# Fitting a helical minibinder to a basic surface on an AbiEi antitoxin domain

A surface that mixes positive charges with nonpolar side chains poses a double problem. A binder has to cover the nonpolar groups closely, yet any charge it shields from water needs a polar partner in return. The target here, a bacterial type IV toxin-antitoxin system AbiEi family antitoxin domain-containing protein, presents such a site, with arginines and lysines set among proline, cysteine and tyrosine.

Target sequence: MRKRDRDRAERLRLAGGPKPSLRDRAVALAIERGTVRTRDLTDIGVPRCYLARMCEEGLLTKVGYGLYSPGRLAA

Starting minibinder, 90 residues: GPNISDEEWDLMQQYLDPEIEEETIAMFKELGLDELLASFRRTMAFTAAAVRAIDEGGLSDEEHAEIQKEYEELAAEFLVILKEVLAEMQ

Co-folded model of the target and the binder:
């Protein structure tokens, strides 16, 4: 591999560095908005079957039909 | 994927809650709801495996979407059976 190819690869990596986890993104969205709908979470890629686990862990709190807020243990 | 309304999701939520899985199994057995029980068991088994996989981390966005799609298909199957059972209990 040529030096310029390595340098270009490094620049692309820096521009697109590691993403926050799905859990972190879901909690951040809930914090930003205060309350989110189930569709808001599934639209960013949280599988519906995982929401109960997030609530169990204290990251989200179900506050109504299809509505979630940040849980006690959210950031 | 299946077109399940928010109201239909709320209806299923009462039954597909992992916290009360054993109670739900016992109820379906007592009432002789064999087809509903089989669908429930498949859905809960998938949920447990999906939760473990997501908790381990490292899944791509595409893998999360596949999990969501498969769960929706299982839920759609459960919903059809559940509606038939509820209609018969009128």

All structures and effects described here come from comparing computed models, and none has been measured.

In the starting complex, binder helices 3 and 4 cover target P47, C49 and Y50 and reach the neighboring R48 and R53. Binder helix 1 lies against target R48 and the loop carrying Y65. Each variant is made from, and compared with, the best design so far, called the parent sequence.

## 1. Q68E

Q68E likely disfavors complex formation, and by a wide margin. In binder helix 4, Q68 rests against target P47 and hydrogen bonds to the backbone of R48. Glutamate has nearly the same shape but replaces the neutral amide with a charge. The variant cannot be placed reliably on the target, so no new contacts explain the loss. The starting design remains the parent sequence.

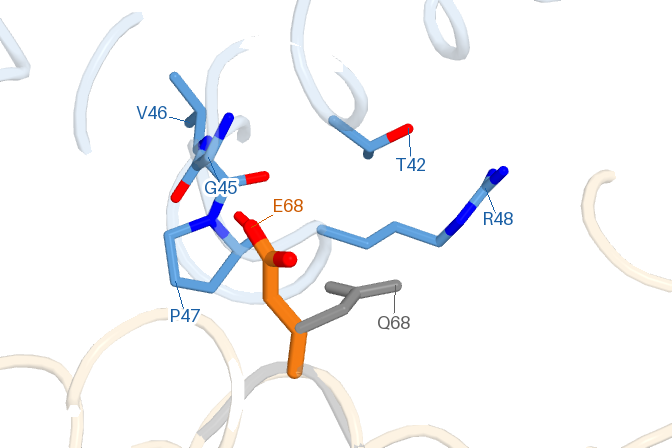
Q68E laid onto the earlier design's pose, with the old side chain gray, the new one orange, and target residues including T42, P47 and R48 blue. In every panel, a dashed line is a polar contact in that particular model; some don't hold up in repeat predictions, and the text doesn't count them.

## 2. D6E

The D6E variant is predicted to engage the target far less strongly than the parent sequence does. D6, in binder helix 1, hydrogen bonds through its backbone to target Y65. Glutamate keeps both that backbone and the charge, adding only a methylene, yet the binding arrangement becomes uncertain. The old contact does not account for this, and D6 stays.

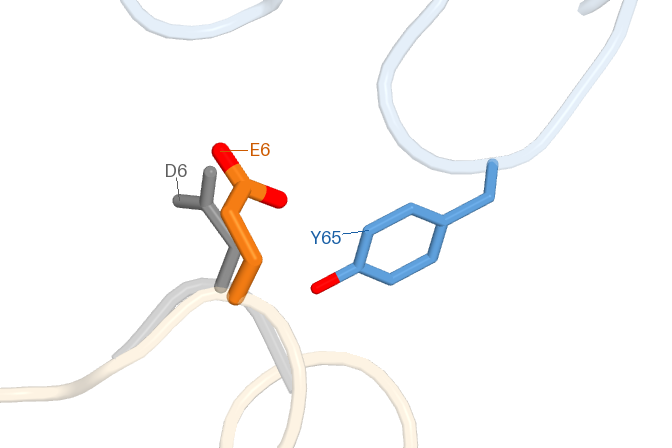
D6E overlaid on the earlier pose, beside target Y65.

## 3. A45S

Modelling A45S suggests much poorer binding to the target. A45 sits in binder helix 3 without any lasting target contact, and the serine variant has no well-defined placement. Serine is more polar and less favorable in helices than alanine, so an effect on the binder's own fold is possible. The substitution is dropped.

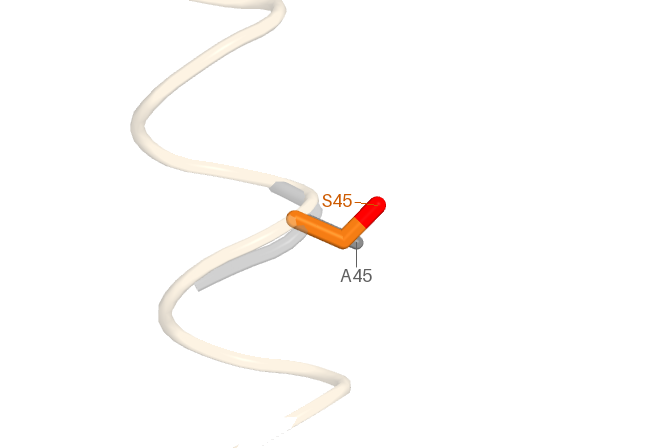
A45S overlaid on the earlier pose, with no target residue near enough to draw.

## 4. Q13D

The Q13D variant, modelled in complex with the target, is seemingly a stronger binder. Q13 in binder helix 1 only grazes target K62, whereas the new aspartate forms a salt bridge with target R48. The gain plausibly comes from putting a negative charge where a neutral amide made little use of its basic surroundings. Q13D becomes part of the parent sequence.

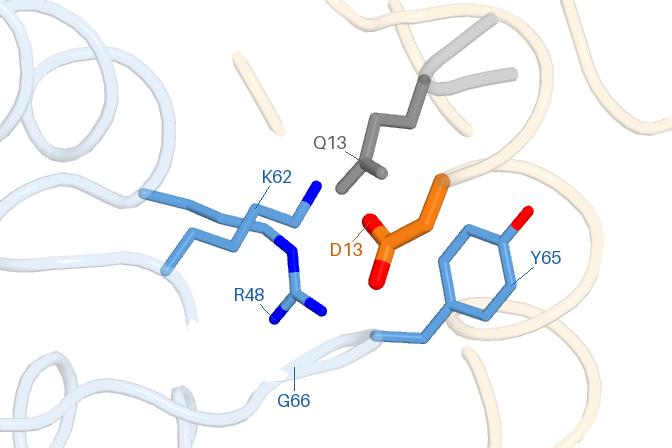
Q13D with target R48, K62, Y65 and G66.

## 5. I54A

In mutant I54A, predicted target binding is roughly preserved. I54 in binder helix 3 leans on target P47 and Y50, and alanine reaches only Y50. The contacts around that tyrosine rearrange: binder H64 and I67 now touch it, H64 gains a hydrogen bond to it, and binder D55 loses its own. These neighbors may compensate for the smaller side chain. With no clear gain, I54 is retained.

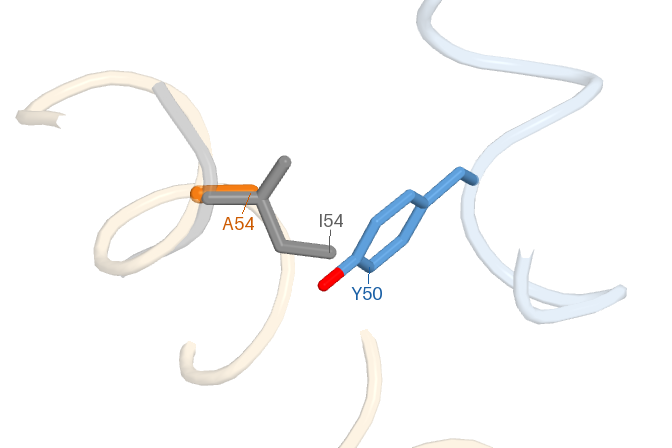
I54A beside target Y50, with the old binder laid onto the new pose.

## 6. T47W

T47W is expected to disfavor complex formation strongly. T47 in binder helix 3 sits against target C49. Tryptophan keeps this contact and adds a hydrogen bond to the C49 backbone, so the contacts alone do not explain the decline. The large indole may be hard to accommodate where a compact threonine fits. The parent sequence is unchanged.

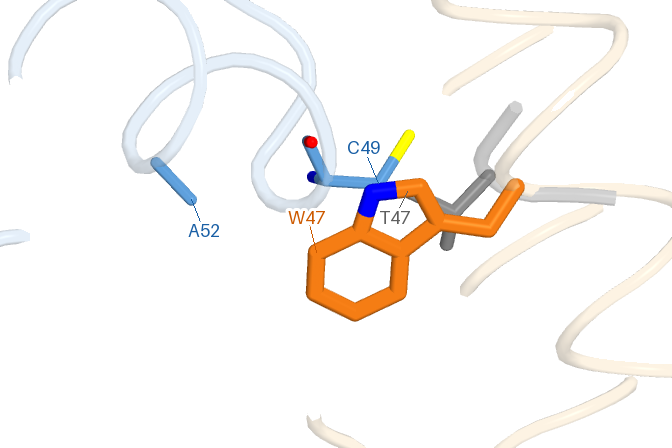
T47W with target C49 and A52.

## 7. Q68L

The Q68L variant engages the target much more weakly than the parent sequence in the prediction. Leucine could in principle cover target P47 as binder Q68 does, but its side chain cannot hydrogen bond to the backbone of target R48. Losing that polar group may matter, although no dependable complex emerges to confirm it. Leucine is not carried forward.

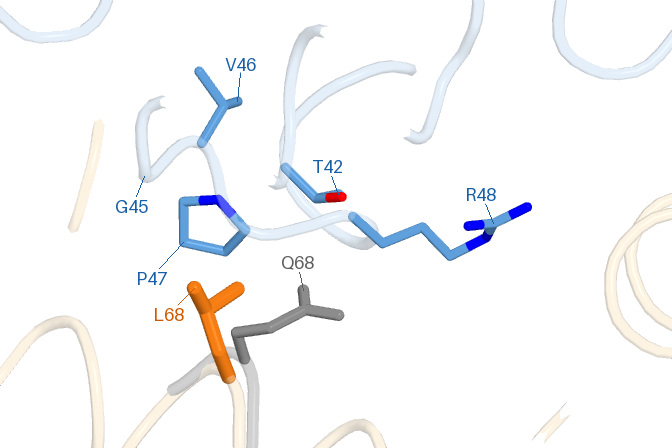
Q68L overlaid on the earlier pose, near target T42, P47 and R48.

## 8. D55Y

Modelling D55Y points to far poorer binding. D55 in binder helix 3 hydrogen bonds to target Y50 and forms a salt bridge with R53, while lying close to the like charge of target E57. Tyrosine would remove that repulsion, but it also gives up the ion pair and adds bulk, and the variant's position on the target is unresolved. The aspartate's attractions probably outweigh its repulsion, and it is kept.

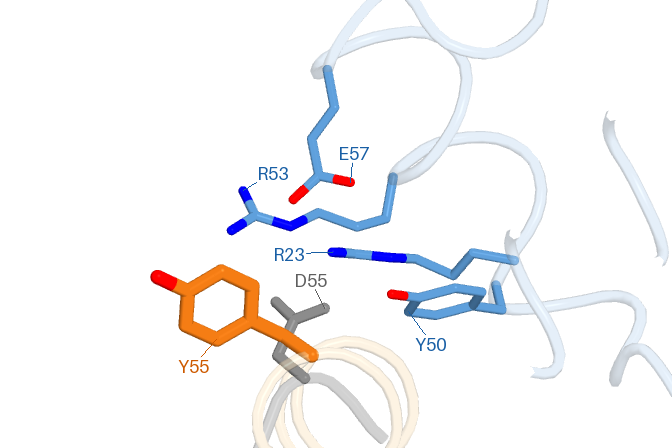
D55Y overlaid on the earlier pose, among target R23, Y50, R53 and E57.

## 9. R41G

Modelled with the target, the R41G variant seems no different as a binder. Neither arginine nor glycine at this position in binder helix 3 makes a persistent target contact. Glycine often destabilizes helices, but no net cost is apparent here. The parent sequence keeps R41.

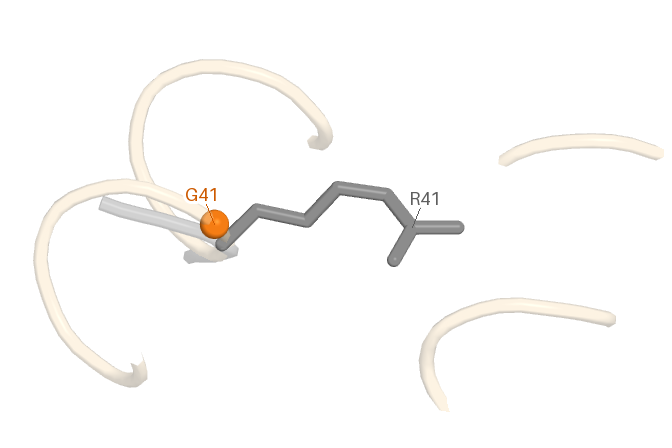
R41G, with no target residue close enough to be shown.

## 10. H64W

For mutant H64W, computed target binding is greatly diminished. H64 in binder helix 4 nestles against target L22 and P47. Tryptophan touches both and also reaches Y50, but the binder shifts on the target. The larger ring may make room for itself at the expense of the overall fit, and H64 remains.

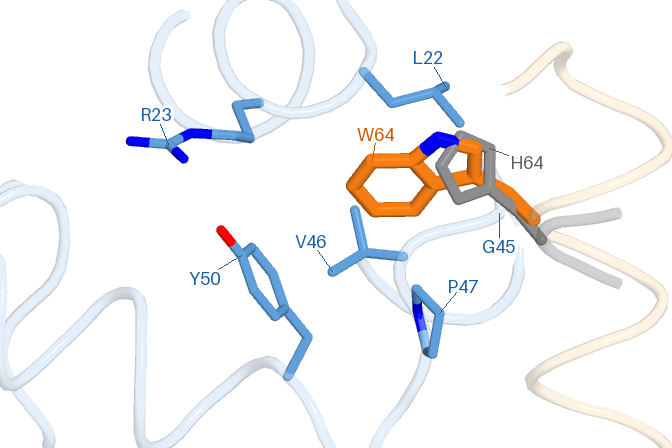
H64W with target residues including L22, P47 and Y50.

## 11. Q68E

Q68E, now made in the parent sequence carrying D13, is predicted to favor complex formation strongly. Like the glutamine, binder E68 contacts target P47 and hydrogen bonds to the R48 backbone, and it adds a salt bridge with R48. Meanwhile, binder D13 gains a salt bridge with target K62 and a hydrogen bond to the backbone of G66.

The same substitution fares badly in variant 1, which differs only in having Q13, so its effect depends on position 13. One reading is that the acids share the work, with E68 pairing with R48 while D13 secures the region around K62. Q13D/Q68E becomes the parent sequence.

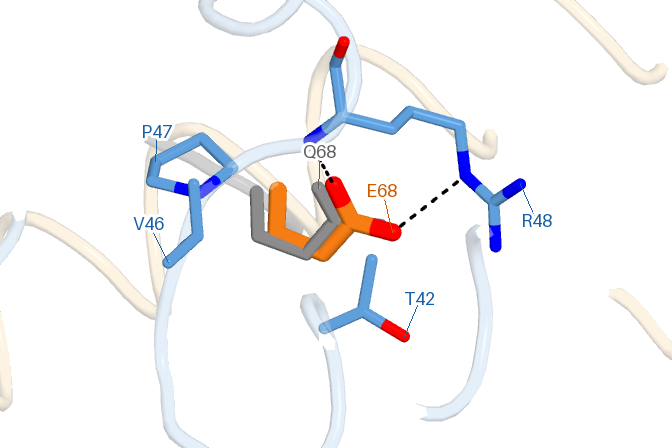
Q68E with target T42, V46, P47 and R48.

## 12. W9F

The W9F variant is expected to engage the target far less strongly than its parent sequence. W9 in binder helix 1 lies against target R48, and phenylalanine touches both R48 and R39. Elsewhere, binder M12 meets R48, and binder D17 and E72 form salt bridges with target K62 and R48, respectively. These additions do not explain a loss, but the broad indole may be a better partner for arginine than a phenyl ring. W9 is retained.

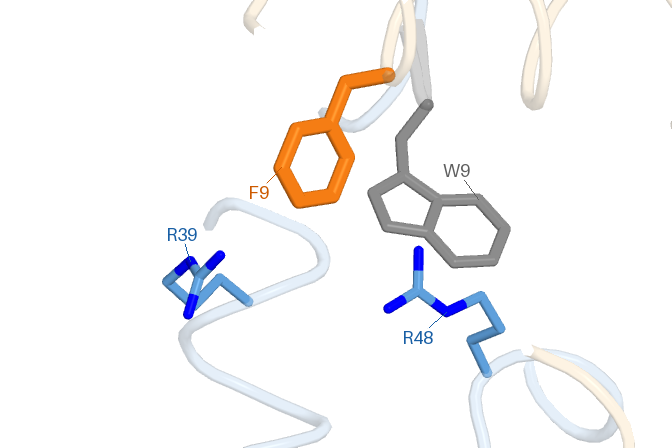
W9F with target R39 and R48.

## 13. D6Y

The calculation for D6Y suggests much weaker binding. In the current parent sequence, binder D6 forms a salt bridge with target R39. Tyrosine replaces this small anion with a large neutral ring, and no trustworthy binding mode results. Loss of the charge pair is a reasonable explanation, though size may also count. The substitution is set aside.

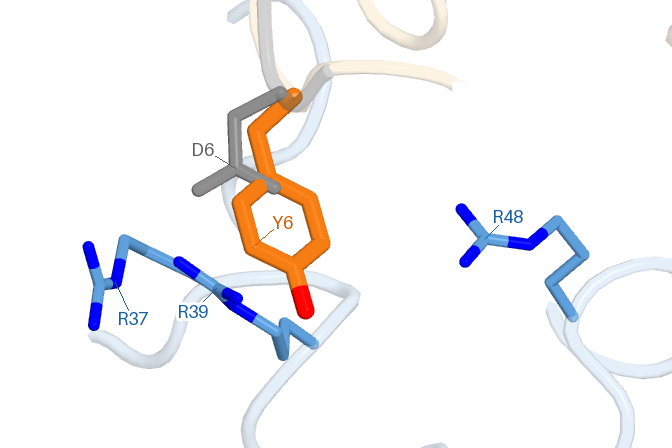
D6Y overlaid on the earlier pose, near target R37, R39 and R48.

## 14. D6N

In its modelled complex, the D6N variant appears to be a far weaker binder. Asparagine is close to aspartate in size but uncharged. The salt bridge with target R39 gives way to a glancing contact with R37, and the binder moves. Taken with D6E, tried in the starting design, and D6Y, this suggests that both charge and short reach matter. D6 stays.

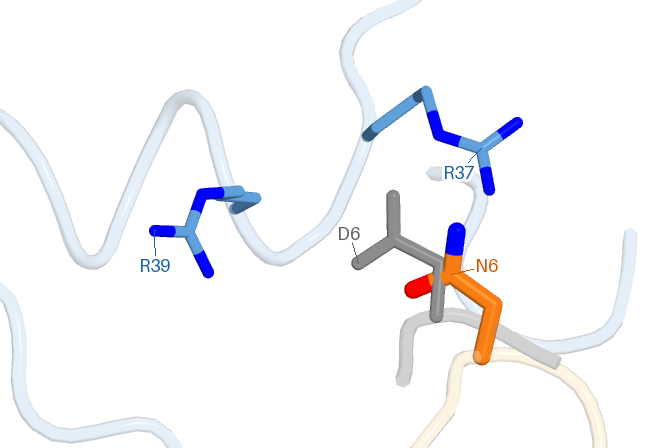
D6N with target R37 and R39.

## 15. W9Y

In mutant W9Y, predicted target binding is diminished. Tyrosine keeps the tryptophan's contact with target R48 and extends to R39, and binder M12 again meets R48. However, binder D13 loses its salt bridge with target K62. That may contribute, but since phenylalanine also falls short, the shared cause is more likely the missing indole. The parent sequence keeps W9.

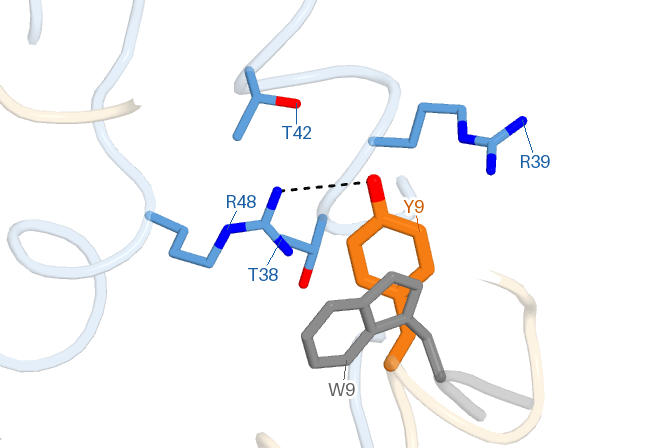
W9Y with target T38, R39, T42 and R48.

## 16. Y71T

Y71T likely disfavors complex formation to a large degree. Y71 in binder helix 4 spans target R48 and C49, while threonine reaches only R48. The binder changes position, and its helix 1 loses the D6 salt bridge to target R39 along with the links from D13 to target K62 and G66. The ring may therefore help set an orientation on which other contacts depend. Y71 is kept.

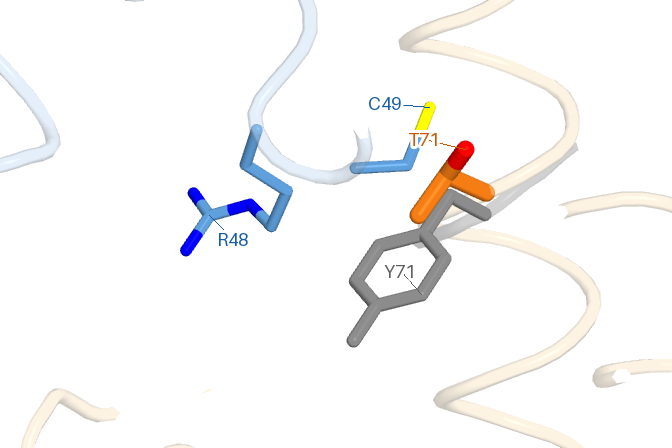
Y71T with target R48 and C49.

## 17. V51L

The V51L variant is computed to engage the target much less strongly than the parent sequence. V51 in binder helix 3 fits against target Y50 and R53. Leucine is also nonpolar, but it is longer and branches farther from the backbone, and its contacts cannot be assigned with confidence. Shape may matter here as well as hydrophobicity. Valine remains.

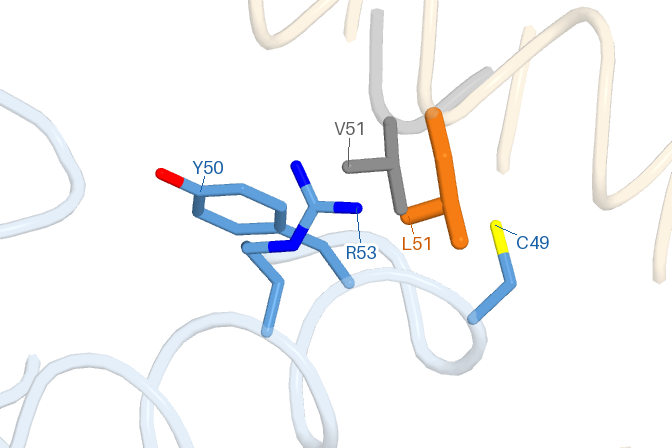
V51L with target C49, Y50 and R53.

## 18. Y71V

Modelling Y71V indicates far poorer binding. The binder loses the ring that covers target R48 and C49, and it settles into no convincing arrangement. Polar threonine and nonpolar valine both do badly here, which suggests that a short, branched side chain cannot replace the reach and flat face of tyrosine. The parent sequence is unchanged.

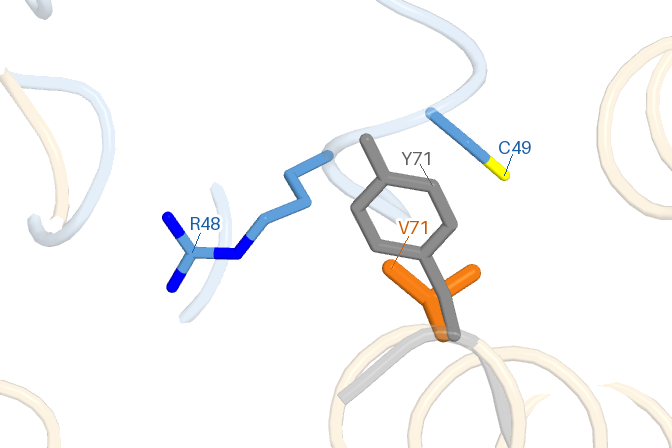
Y71V overlaid on the earlier pose, beside target R48 and C49.

## 19. T47W

The T47W variant, this time modelled in the Q13D/Q68E background, again seems a much weaker binder. As before, tryptophan keeps the threonine's contact with target C49 and adds a hydrogen bond to its backbone. Binder P18, in a loop, also loses contact with target A52. Excess bulk would fit the result in both backgrounds, and T47 is retained.

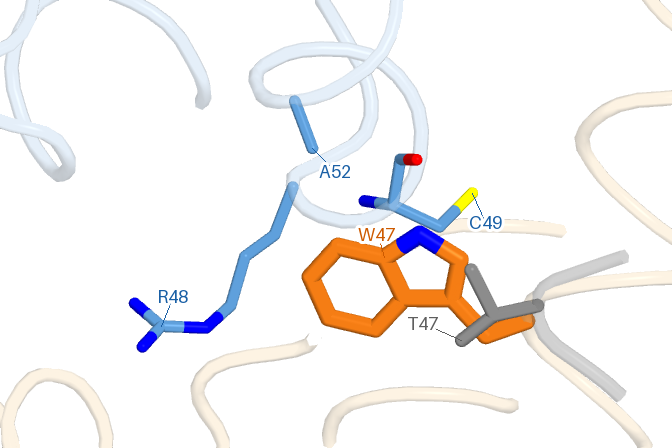
T47W with target R48, C49 and A52.

## What the target asks of a binder

The best design overall is Q13D/Q68E, which is predicted to bind far better than the starting design and has a confidently modelled interface.

Final sequence: GPNISDEEWDLMDQYLDPEIEEETIAMFKELGLDELLASFRRTMAFTAAAVRAIDEGGLSDEEHAEIEKEYEELAAEFLVILKEVLAEMQ

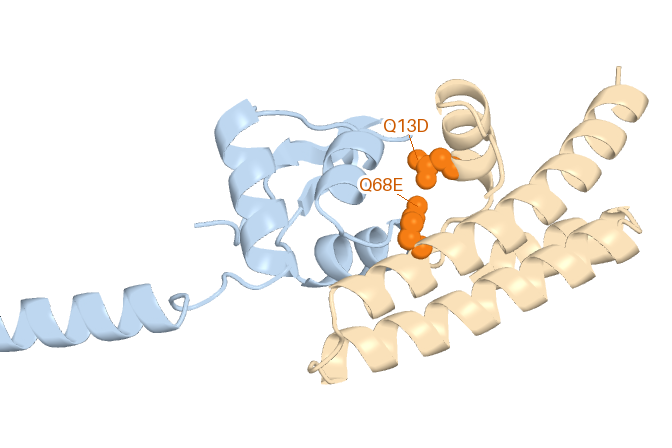
The whole final complex, with the target pale blue, the binder pale orange, and the side chains changed by Q13D/Q68E as orange spheres.

The predictions favor acidic binder side chains facing the target's basic ones: D6 with R39, D13 with K62, D55 with R53 and E68 with R48. Charge alone is not enough, since glutamate does not replace D6 in the starting design, and E68 helps only once D13 is present.

Alongside these charges, the models favor large aromatics at binder W9 and Y71 against target R48. They prefer compact side chains at binder T47, against target C49, and at binder V51, against target Y50 and R53. Binder I54, H64 and I67 cover target P47, though I54 can shrink to alanine with little predicted change.

The changes to avoid are neutralizing binder positions 6 or 55, shrinking the aromatics at 9 or 71, enlarging 47, 51 or 64, and placing leucine at 68. Positions away from the interface also need care, as R41G is tolerated but A45S is not. Extra contacts are no guarantee of better predicted binding, and the gains here come from well-placed negative charges that leave the central packing intact.